# Side-chain swaps in a minibinder against a Ligilactobacillus agilis FeS cluster biogenesis protein

The starting design is a helical, 93-residue minibinder modelled against an FeS cluster biogenesis domain-containing protein from Ligilactobacillus agilis. All structures and outcomes here are computed predictions, untested by experiment.

Target: MYLTVTTEAKEKLAPFADFDLLLDYDDGVGPLSKTGSCTLDGGFRIIAVKPGTYAKDYSETLDSDLGPVRYKDYTDMFMDNNMKLQINPVNKLLKLSGNSSGELTASVAIVDATNN

Starting design: SMEKRLKEQLKELAKRIARKMNPVNSIRFMELVIRVNRLVWEIRNDGATRELKRELREAYEELVRFLEEVGGDDPDIREFIRLLEELMRIVLN

Predicted structure:
């Protein structure tokens, strides 16, 4: 699997260059899940964490234009082999798409968890 | 490994099956699949306790029951159930 990241999307993530990035599908499980939710209504987020943090839960690595991005193994079922992170030029929201599935997440939240 | 190949095949079939379903069934299907996949992952990382095996067996049975209820005679669903049973034999034994 590979994540392409456009120049504009890289600029949004530039503050986190010295941190680990997680591609997080919030299924209600793990140290960063939203409280009280076990549903699949959250979509994908990008979470910045201290290097090596949550290695057990985010044990898999996805190659990308930002270097390695970690994810929860079993959430790869929502991913395509080729994905793209880009800015929607109309609404300026960060979006995630895949080569087979099309739009995976219309609005990808960037979450700063570097103090956790 | 055979387990890794089964997981990849099941992933591709799950995507193909979900695209054929209406949105309500597709969401429920994917919820059931991720629950099975998570329990398999937990067994491989935390060990195959009696409780985890029971939970996985229950999740597997619920997923199969759902697919039999909504899927009719779809060949992709038949193959998914066949491969899922093979994965369960590897993980539960």
């Amino acid at each position: 699997m590979y994540l392409t990241v456009t120049t504009e999307a890289k600029e949004k993530l530039a503050p986190f260059a010295d941190f680990d990035l997680l591609l997080d599908y919030d299924d209600g499980v793990g140290p960063l899940s939203k409280t009280g939710s076990c549903t699949l209504d959250g979509g994908f987020r990008i979470i910045a964490v201290k290097p090596g943090t949550y290695a057990k839960d985010y044990s898999e690595t996805l190659d990308s234009d930002l270097g390695p991005v970690r994810y929860k193994d079993y959430t790869d079922m929502f991913m395509d082999n080729n994905m793209k992170l880009q800015i929607n030029p109309v609404n300026k929201l960060l979006k995630l798409s895949g080569n087979s599935s099309g739009e995976l997440t219309a609005s990808v939240a960037i979450v700063d968890a570097t103090n956790n | 490994s055979m387990e890794k190949r089964l997981k990849e095949q099941l992933k591709e079939l799950a995507k193909r099956i979900a695209r054929k379903m209406n949105p309500v069934n597709s969401i429920r299907f994917m919820e059931l699949v991720i629950r099975v996949n998570r329990l398999v992952w937990e067994i491989r990382n935390d060990g195959a306790t009696r409780e985890l095996k029971r939970e996985l067996r229950e999740a597997y049975e619920e997923l199969v029951r759902f697919l039999e209820e909504v899927g009719g005679d779809d060949p992709d669903i038949r193959e998914f159930i066949r491969l899922l049973e093979e994965l369960m034999r590897i993980v539960l034994n």

The binder rests mainly on target loops. From helix 1, Lys11 and Lys15 reach the target stretch from Asp76 to Asp80. From helix 2, Met30, Val33 and Ile34 lie against target Met77, while Arg38 and Trp41 meet target Tyr74. Each step is compared with the current lead, the best design up to that point.

## Step 1: Ile27Gln

Ile27, on helix 2, has no lasting contact with the target. Per the model, Ile27Gln probably boosts affinity, and the variant becomes the current lead. Gln27 only grazes target Leu40, so the contacts do little to explain the gain.

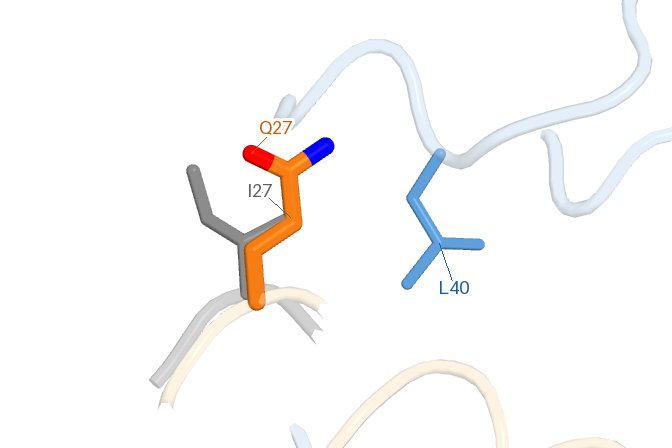
Ile27Gln beside target Leu40, with the old side chain gray, the new one orange and target residues blue. Only one of the repeated predictions is pictured each time, with dashes for its possible hydrogen bonds; the discussion ignores those that don't recur across predictions.

## Step 2: Lys15His, Glu31His, Trp41Tyr and Ile81Leu

Lys15 hydrogen-bonds to the backbone of target Met79, Glu31 packs against target Leu40, and Trp41 covers target Lys56, Asp57, Asp73 and Tyr74. Ile81, on helix 4, lies outside the interface. For this variant, predicted binding strength grows, and all four swaps are carried forward.

The binder shifts. His15 hydrogen-bonds to target Ser100 and the Phe78 backbone, and also lies against Asp80 and Ser101. His31 hydrogen-bonds to target Tyr25, Tyr41 retains target Asp73 and Tyr74, and Leu81 stays clear. Binder Lys11 trades its salt bridge with target Asp76 for backbone hydrogen bonds to Asp76 and Met79. Histidine's compact polar ring may suit these sites, but no single swap can be credited.

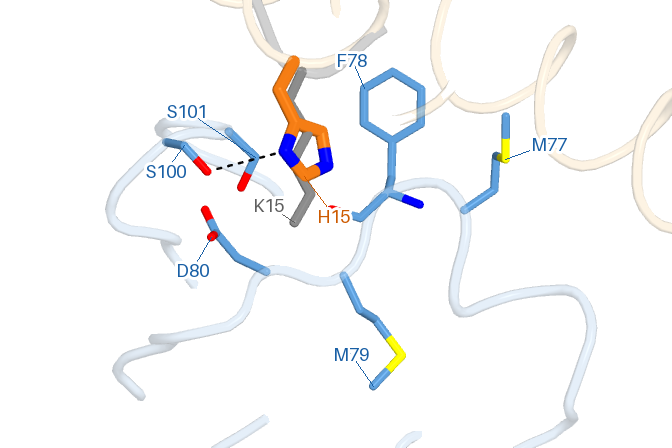
Lys15His with target Met77 to Asp80, Ser100 and Ser101, the old binder overlaid on the new pose.

## Step 3: Val33Met

Val33, on helix 2, sits against target Met77 and Phe78. The predicted change in binding is a large decrease, and the swap is dropped. Met33 retains only Met77, while binder Ala14 and His15 also lose their packing against Phe78. The longer side chain probably disturbs a close fit around that ring.

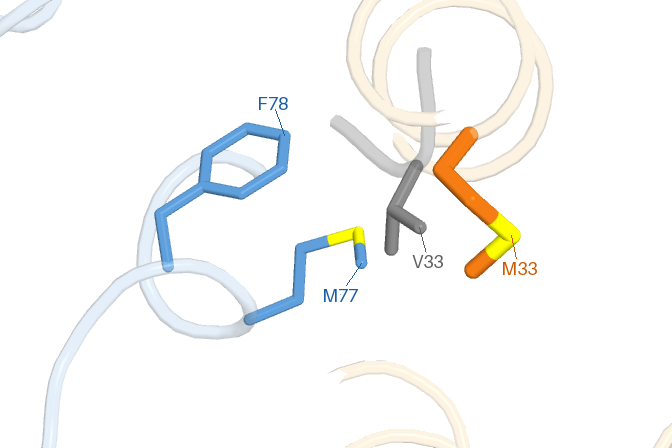
Val33Met with target Met77 and Phe78.

## Step 4: Glu42Lys

Glu42 just brushes target Val29. Glu42Lys is predicted to be strongly affinity-reducing and is discarded. The model cannot place the variant reliably. The charge reversal may matter, but so faint a contact does not explain the loss.

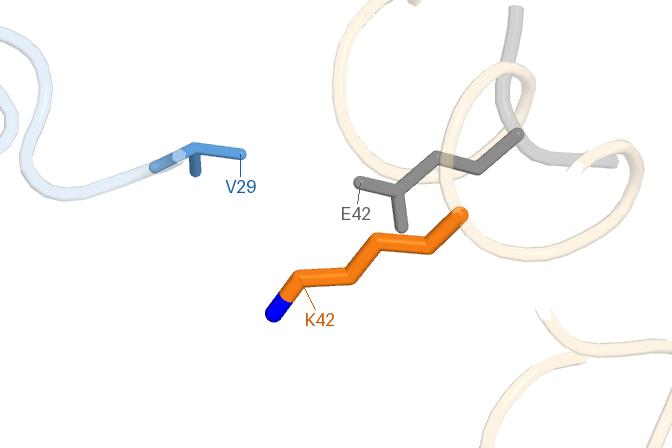
Glu42Lys near target Val29.

## Step 5: Ala14Pro

Ala14, on helix 1, rests on target Phe78. According to the model, Ala14Pro probably lowers affinity sharply, so alanine stays. Pro14 touches target Met77 as well as Phe78, but the binder moves, Lys11 loses its hydrogen bonds to the target backbone, and binder Glu12 nears the like-charged target Asp80. Proline lacks the amide hydrogen a helix needs and may distort this one.

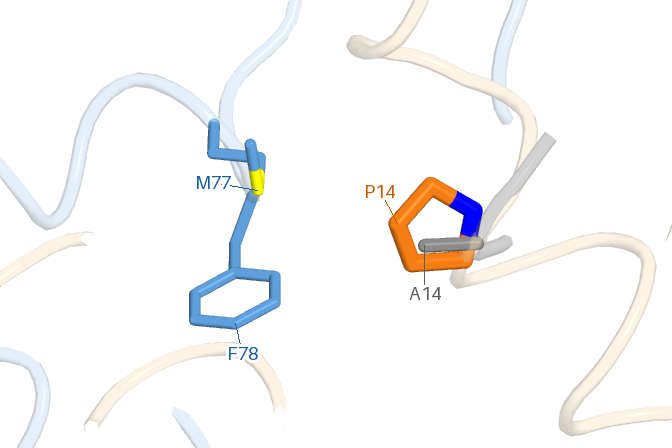
Ala14Pro with target Met77 and Phe78, the old binder overlaid on the new pose.

## Step 6: His31Trp

His31 hydrogen-bonds to target Tyr25. For the His31Trp variant, computed binding strength shrinks greatly, and the current lead stands. Trp31 lies against target Asp27 instead, and the shifted binder loses the hydrogen bond from His15 to target Ser100. The larger ring may not fit beside Tyr25.

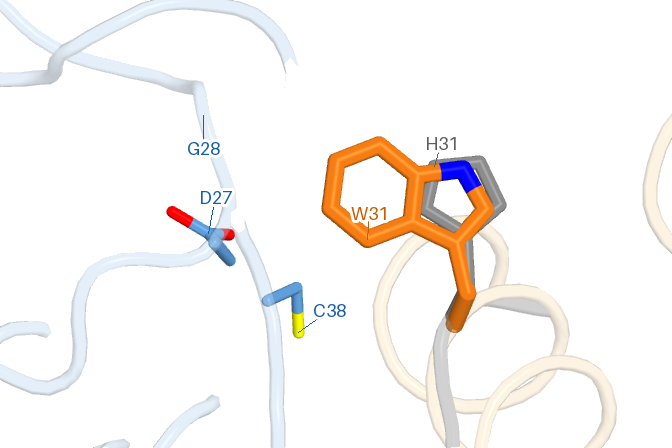
His31Trp with target Asp27, Gly28 and Cys38, the old binder overlaid on the new pose.

## Step 7: Arg19Phe, His31Leu, Asn37Asp and Tyr41Leu

Arg19 and Asn37 hydrogen-bond to the target backbone at Ser100 and Tyr74, respectively. His31 bonds to target Tyr25, and Tyr41 lies against target Asp73 and Tyr74. The predicted change is a steep decrease in binding, and none of the swaps is kept.

Phe19 now touches target Ser101, Leu31 touches Asp27 and Leu40, Asp37 touches Met77, and Leu41 retains only Tyr74. None of these side chains can donate a hydrogen bond, which plausibly contributes, although their effects cannot be separated.

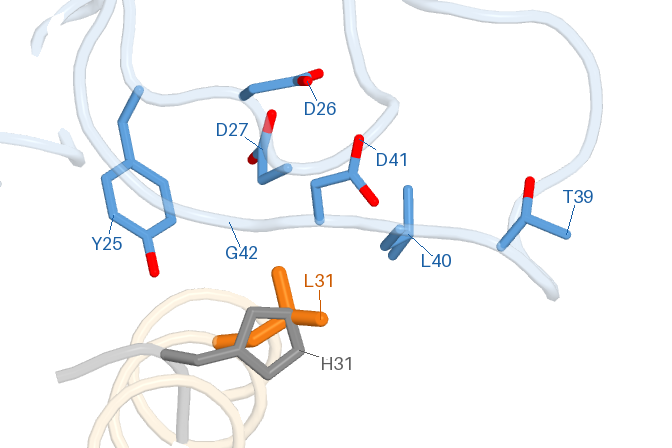
His31Leu with target Tyr25 to Asp27 and Thr39 to Gly42.

## Step 8: Ala14Tyr

Ala14 presents only a methyl group to target Phe78. Ala14Tyr is modelled as strongly affinity-reducing and is set aside. Tyr14 reaches target Met77 and Phe78, but binder Phe29 loses Phe78 and His15 loses target Ser100 and Ser101. Together with the proline result, this suggests that the site needs a small, helix-compatible residue.

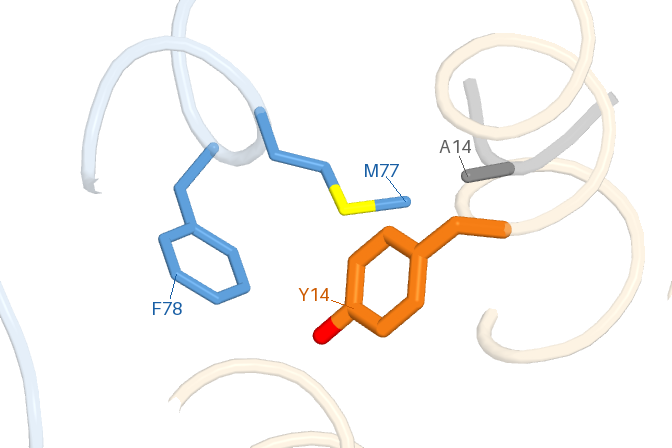
Ala14Tyr with target Met77 and Phe78.

## Step 9: Arg35Tyr

Arg35, on helix 2, makes no persistent target contact. Per the model, Arg35Tyr probably lowers affinity by a wide margin, so arginine is retained. No dependable complex emerges, and the contacts offer no explanation.

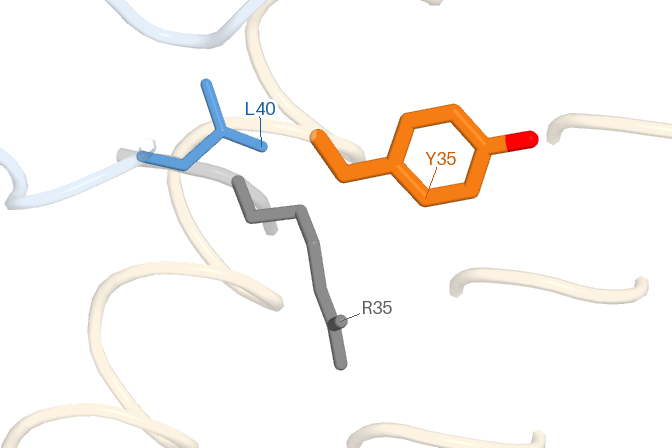
Arg35Tyr near target Leu40.

## Step 10: Asn37Met

Asn37 hydrogen-bonds to the backbone of target Tyr74. For the Asn37Met variant, predicted binding strength falls steeply, and the swap is dropped. Met37 only skims Tyr74, the binder shifts, and Lys11 gives up its bonds to the target backbone. Like aspartate in step 7, methionine lacks a side-chain donor, so the asparagine amide probably helps position helix 2.

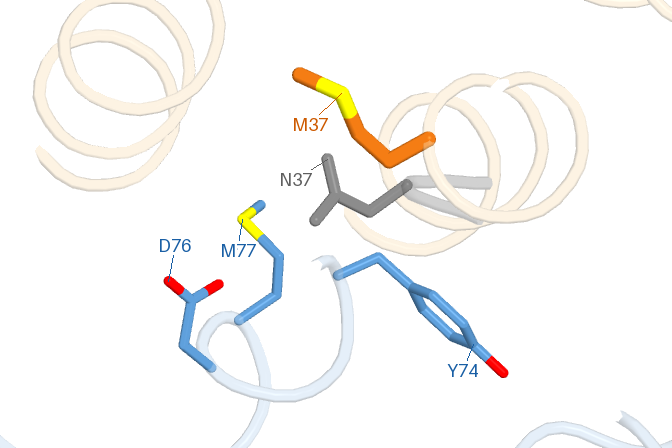
Asn37Met with target Tyr74, Asp76 and Met77.

## Step 11: Arg19Met

Arg19, on helix 1, lies along target Ser100 and Ser101 and hydrogen-bonds to the Ser100 backbone. The computed change in binding is a large decrease, leaving the current lead in place. Met19 scarcely reaches the serines, and binder His15 and His31 lose their bonds to target Ser100 and Tyr25. This polar loop appears to favor a long donor, which neither methionine nor the earlier phenylalanine supplies.

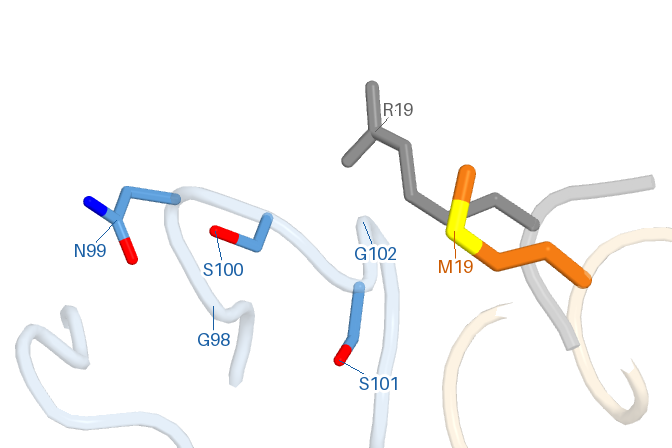
Arg19Met with the target loop from Gly98 to Gly102.

## Step 12: Arg38Lys

Arg38 forms a salt bridge with target Asp27 and packs against Val29 and Tyr74. Arg38Lys is predicted to be strongly affinity-reducing and is not kept. The variant's placement is too uncertain to assign contacts. Since lysine preserves the charge, arginine's reach and flat guanidinium group may be what matters.

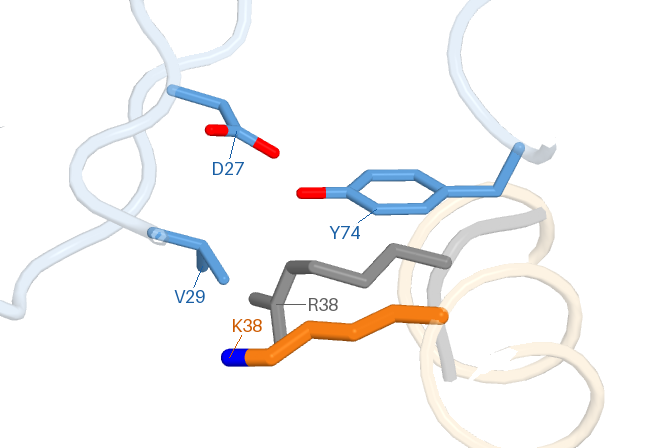
Arg38Lys with target Asp27, Val29 and Tyr74.

## Step 13: Arg28Gln

Arg28, on helix 2, has no stable contact with the target. In the model, Arg28Gln probably lowers affinity, so arginine stays. Gln28 makes no stable contact either, yet binder His15 loses target Ser100 and Ser101, and Met30 loses target Leu104. The effect seems indirect, and its cause is unclear.

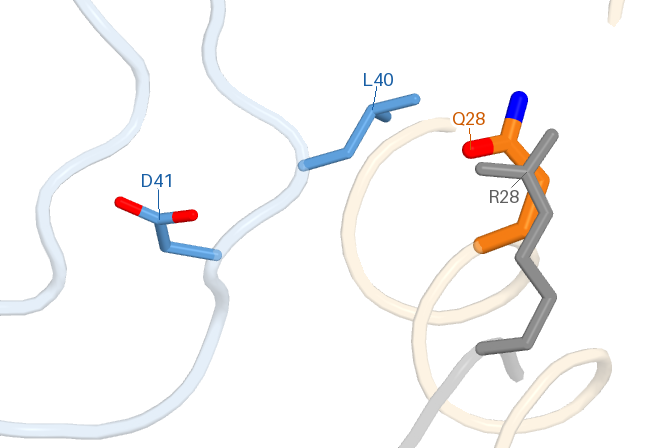
Arg28Gln near target Leu40 and Asp41.

## Step 14: Lys11Leu, Met30Ile, His31Leu and Arg38Val

Lys11 bonds to the target backbone at Asp76 and Met79, and Met30 nestles among target Tyr25, Phe44, Phe78 and Leu104. His31 bonds to target Tyr25, and Arg38 pairs with target Asp27. For this variant, expected binding strength shrinks drastically, and all four swaps are discarded. The model finds no reliable docking arrangement. Removing several polar anchors while shortening a hydrophobic one is a plausible cause, but no swap is isolated.

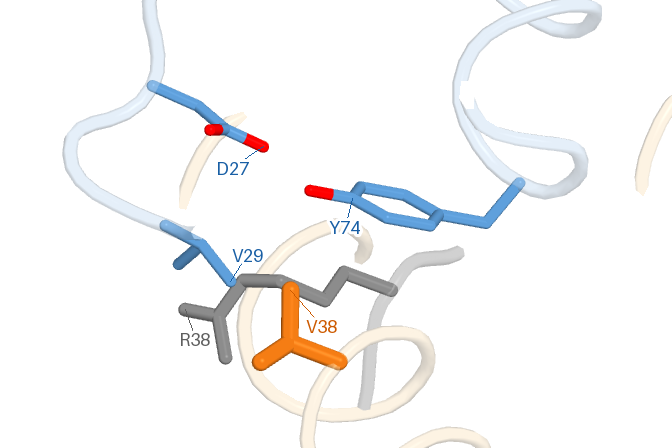
Arg38Val with target Asp27, Val29 and Tyr74.

## Step 15: Gln27Arg

In the current lead, Gln27 hydrogen-bonds to the backbone of target Asp41. The predicted change for Gln27Arg is a large decrease in binding, so glutamine remains. Arg27 merely grazes target Leu40 and Asp41, and binder His15 loses its hydrogen bond to target Ser100. A mid-length amide probably fits this backbone site better than either arginine or the original isoleucine.

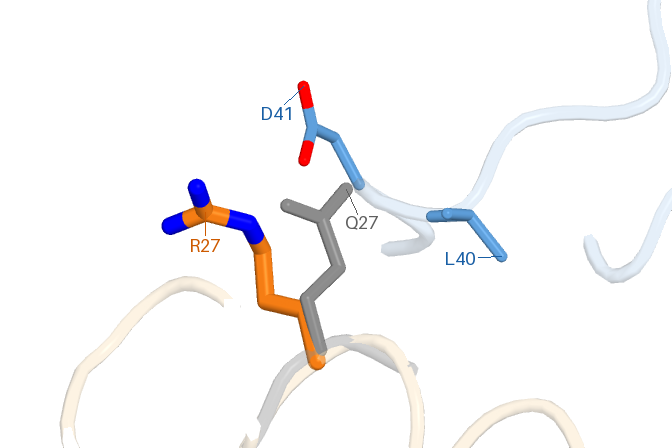
Gln27Arg with target Leu40 and Asp41, the old binder overlaid on the new pose.

## Step 16: Ser26Leu

Ser26, on helix 2, has no sustained target contact. Ser26Leu is predicted to be strongly affinity-enhancing and joins the current lead. Leu26 only brushes target Glu103. Binder His31 now bonds to target Tyr25 through a backbone hydrogen bond, Asn37 adds packing against target Tyr74, and Arg38 loses its salt bridge with target Asp27. Leucine may steady the helix, but the contacts do not account for so large a gain.

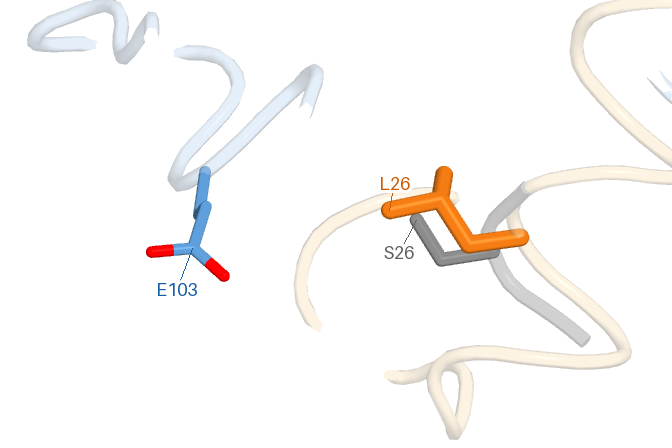
Ser26Leu near target Glu103.

## The final design

The best design overall carries Lys15His, Ser26Leu, Ile27Gln, Glu31His, Trp41Tyr and Ile81Leu. It is predicted to bind far better than the start, with a confidently modelled interface.

Final design: SMEKRLKEQLKELAHRIARKMNPVNLQRFMHLVIRVNRLVYEIRNDGATRELKRELREAYEELVRFLEEVGGDDPDIREFLRLLEELMRIVLN

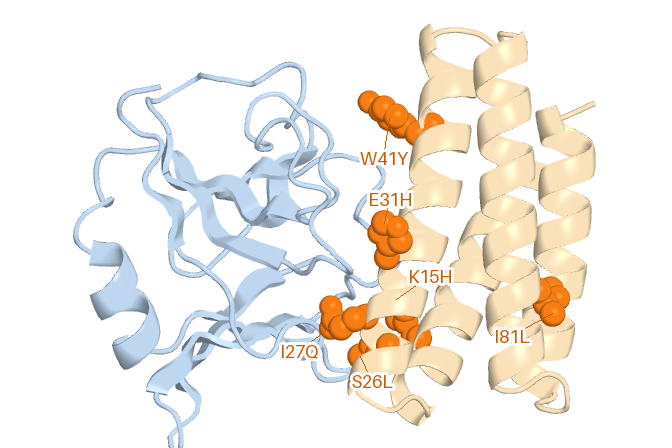
The final complex, with the target pale blue, the binder pale orange and side chains that differ from the start as orange spheres.

## What the target wants from a binder

The predictions favor a close hydrophobic fit around target Met77 and Phe78. Binder Ala14, Ala18, Phe29, Met30, Val33 and Ile34 surround Phe78, with Met30 also reaching target Tyr25, Phe44 and Leu104. Positions 14 and 33 fare best when small.

Around this patch, the model favors hydrogen-bond donors, largely directed at the target backbone: Lys11 at target Asp76 and Met79, His15 at Met77 and Ser100, Arg19 at Ser100, and Asn37 at Tyr74. Binder Arg38 and Tyr41 pack against target Tyr74, and arginine's shape appears more important than its salt bridge, which the final design lacks. At the margin, leucine is preferred at 26, glutamine at 27 and histidine at 31.

The predictions argue against proline at 14, extra bulk at 14, 31 or 33, and nonpolar replacements for the donors at 19 and 37. They also favor keeping binder Arg28, Arg35 and Glu42, where swaps weaken computed binding despite little or no direct contact.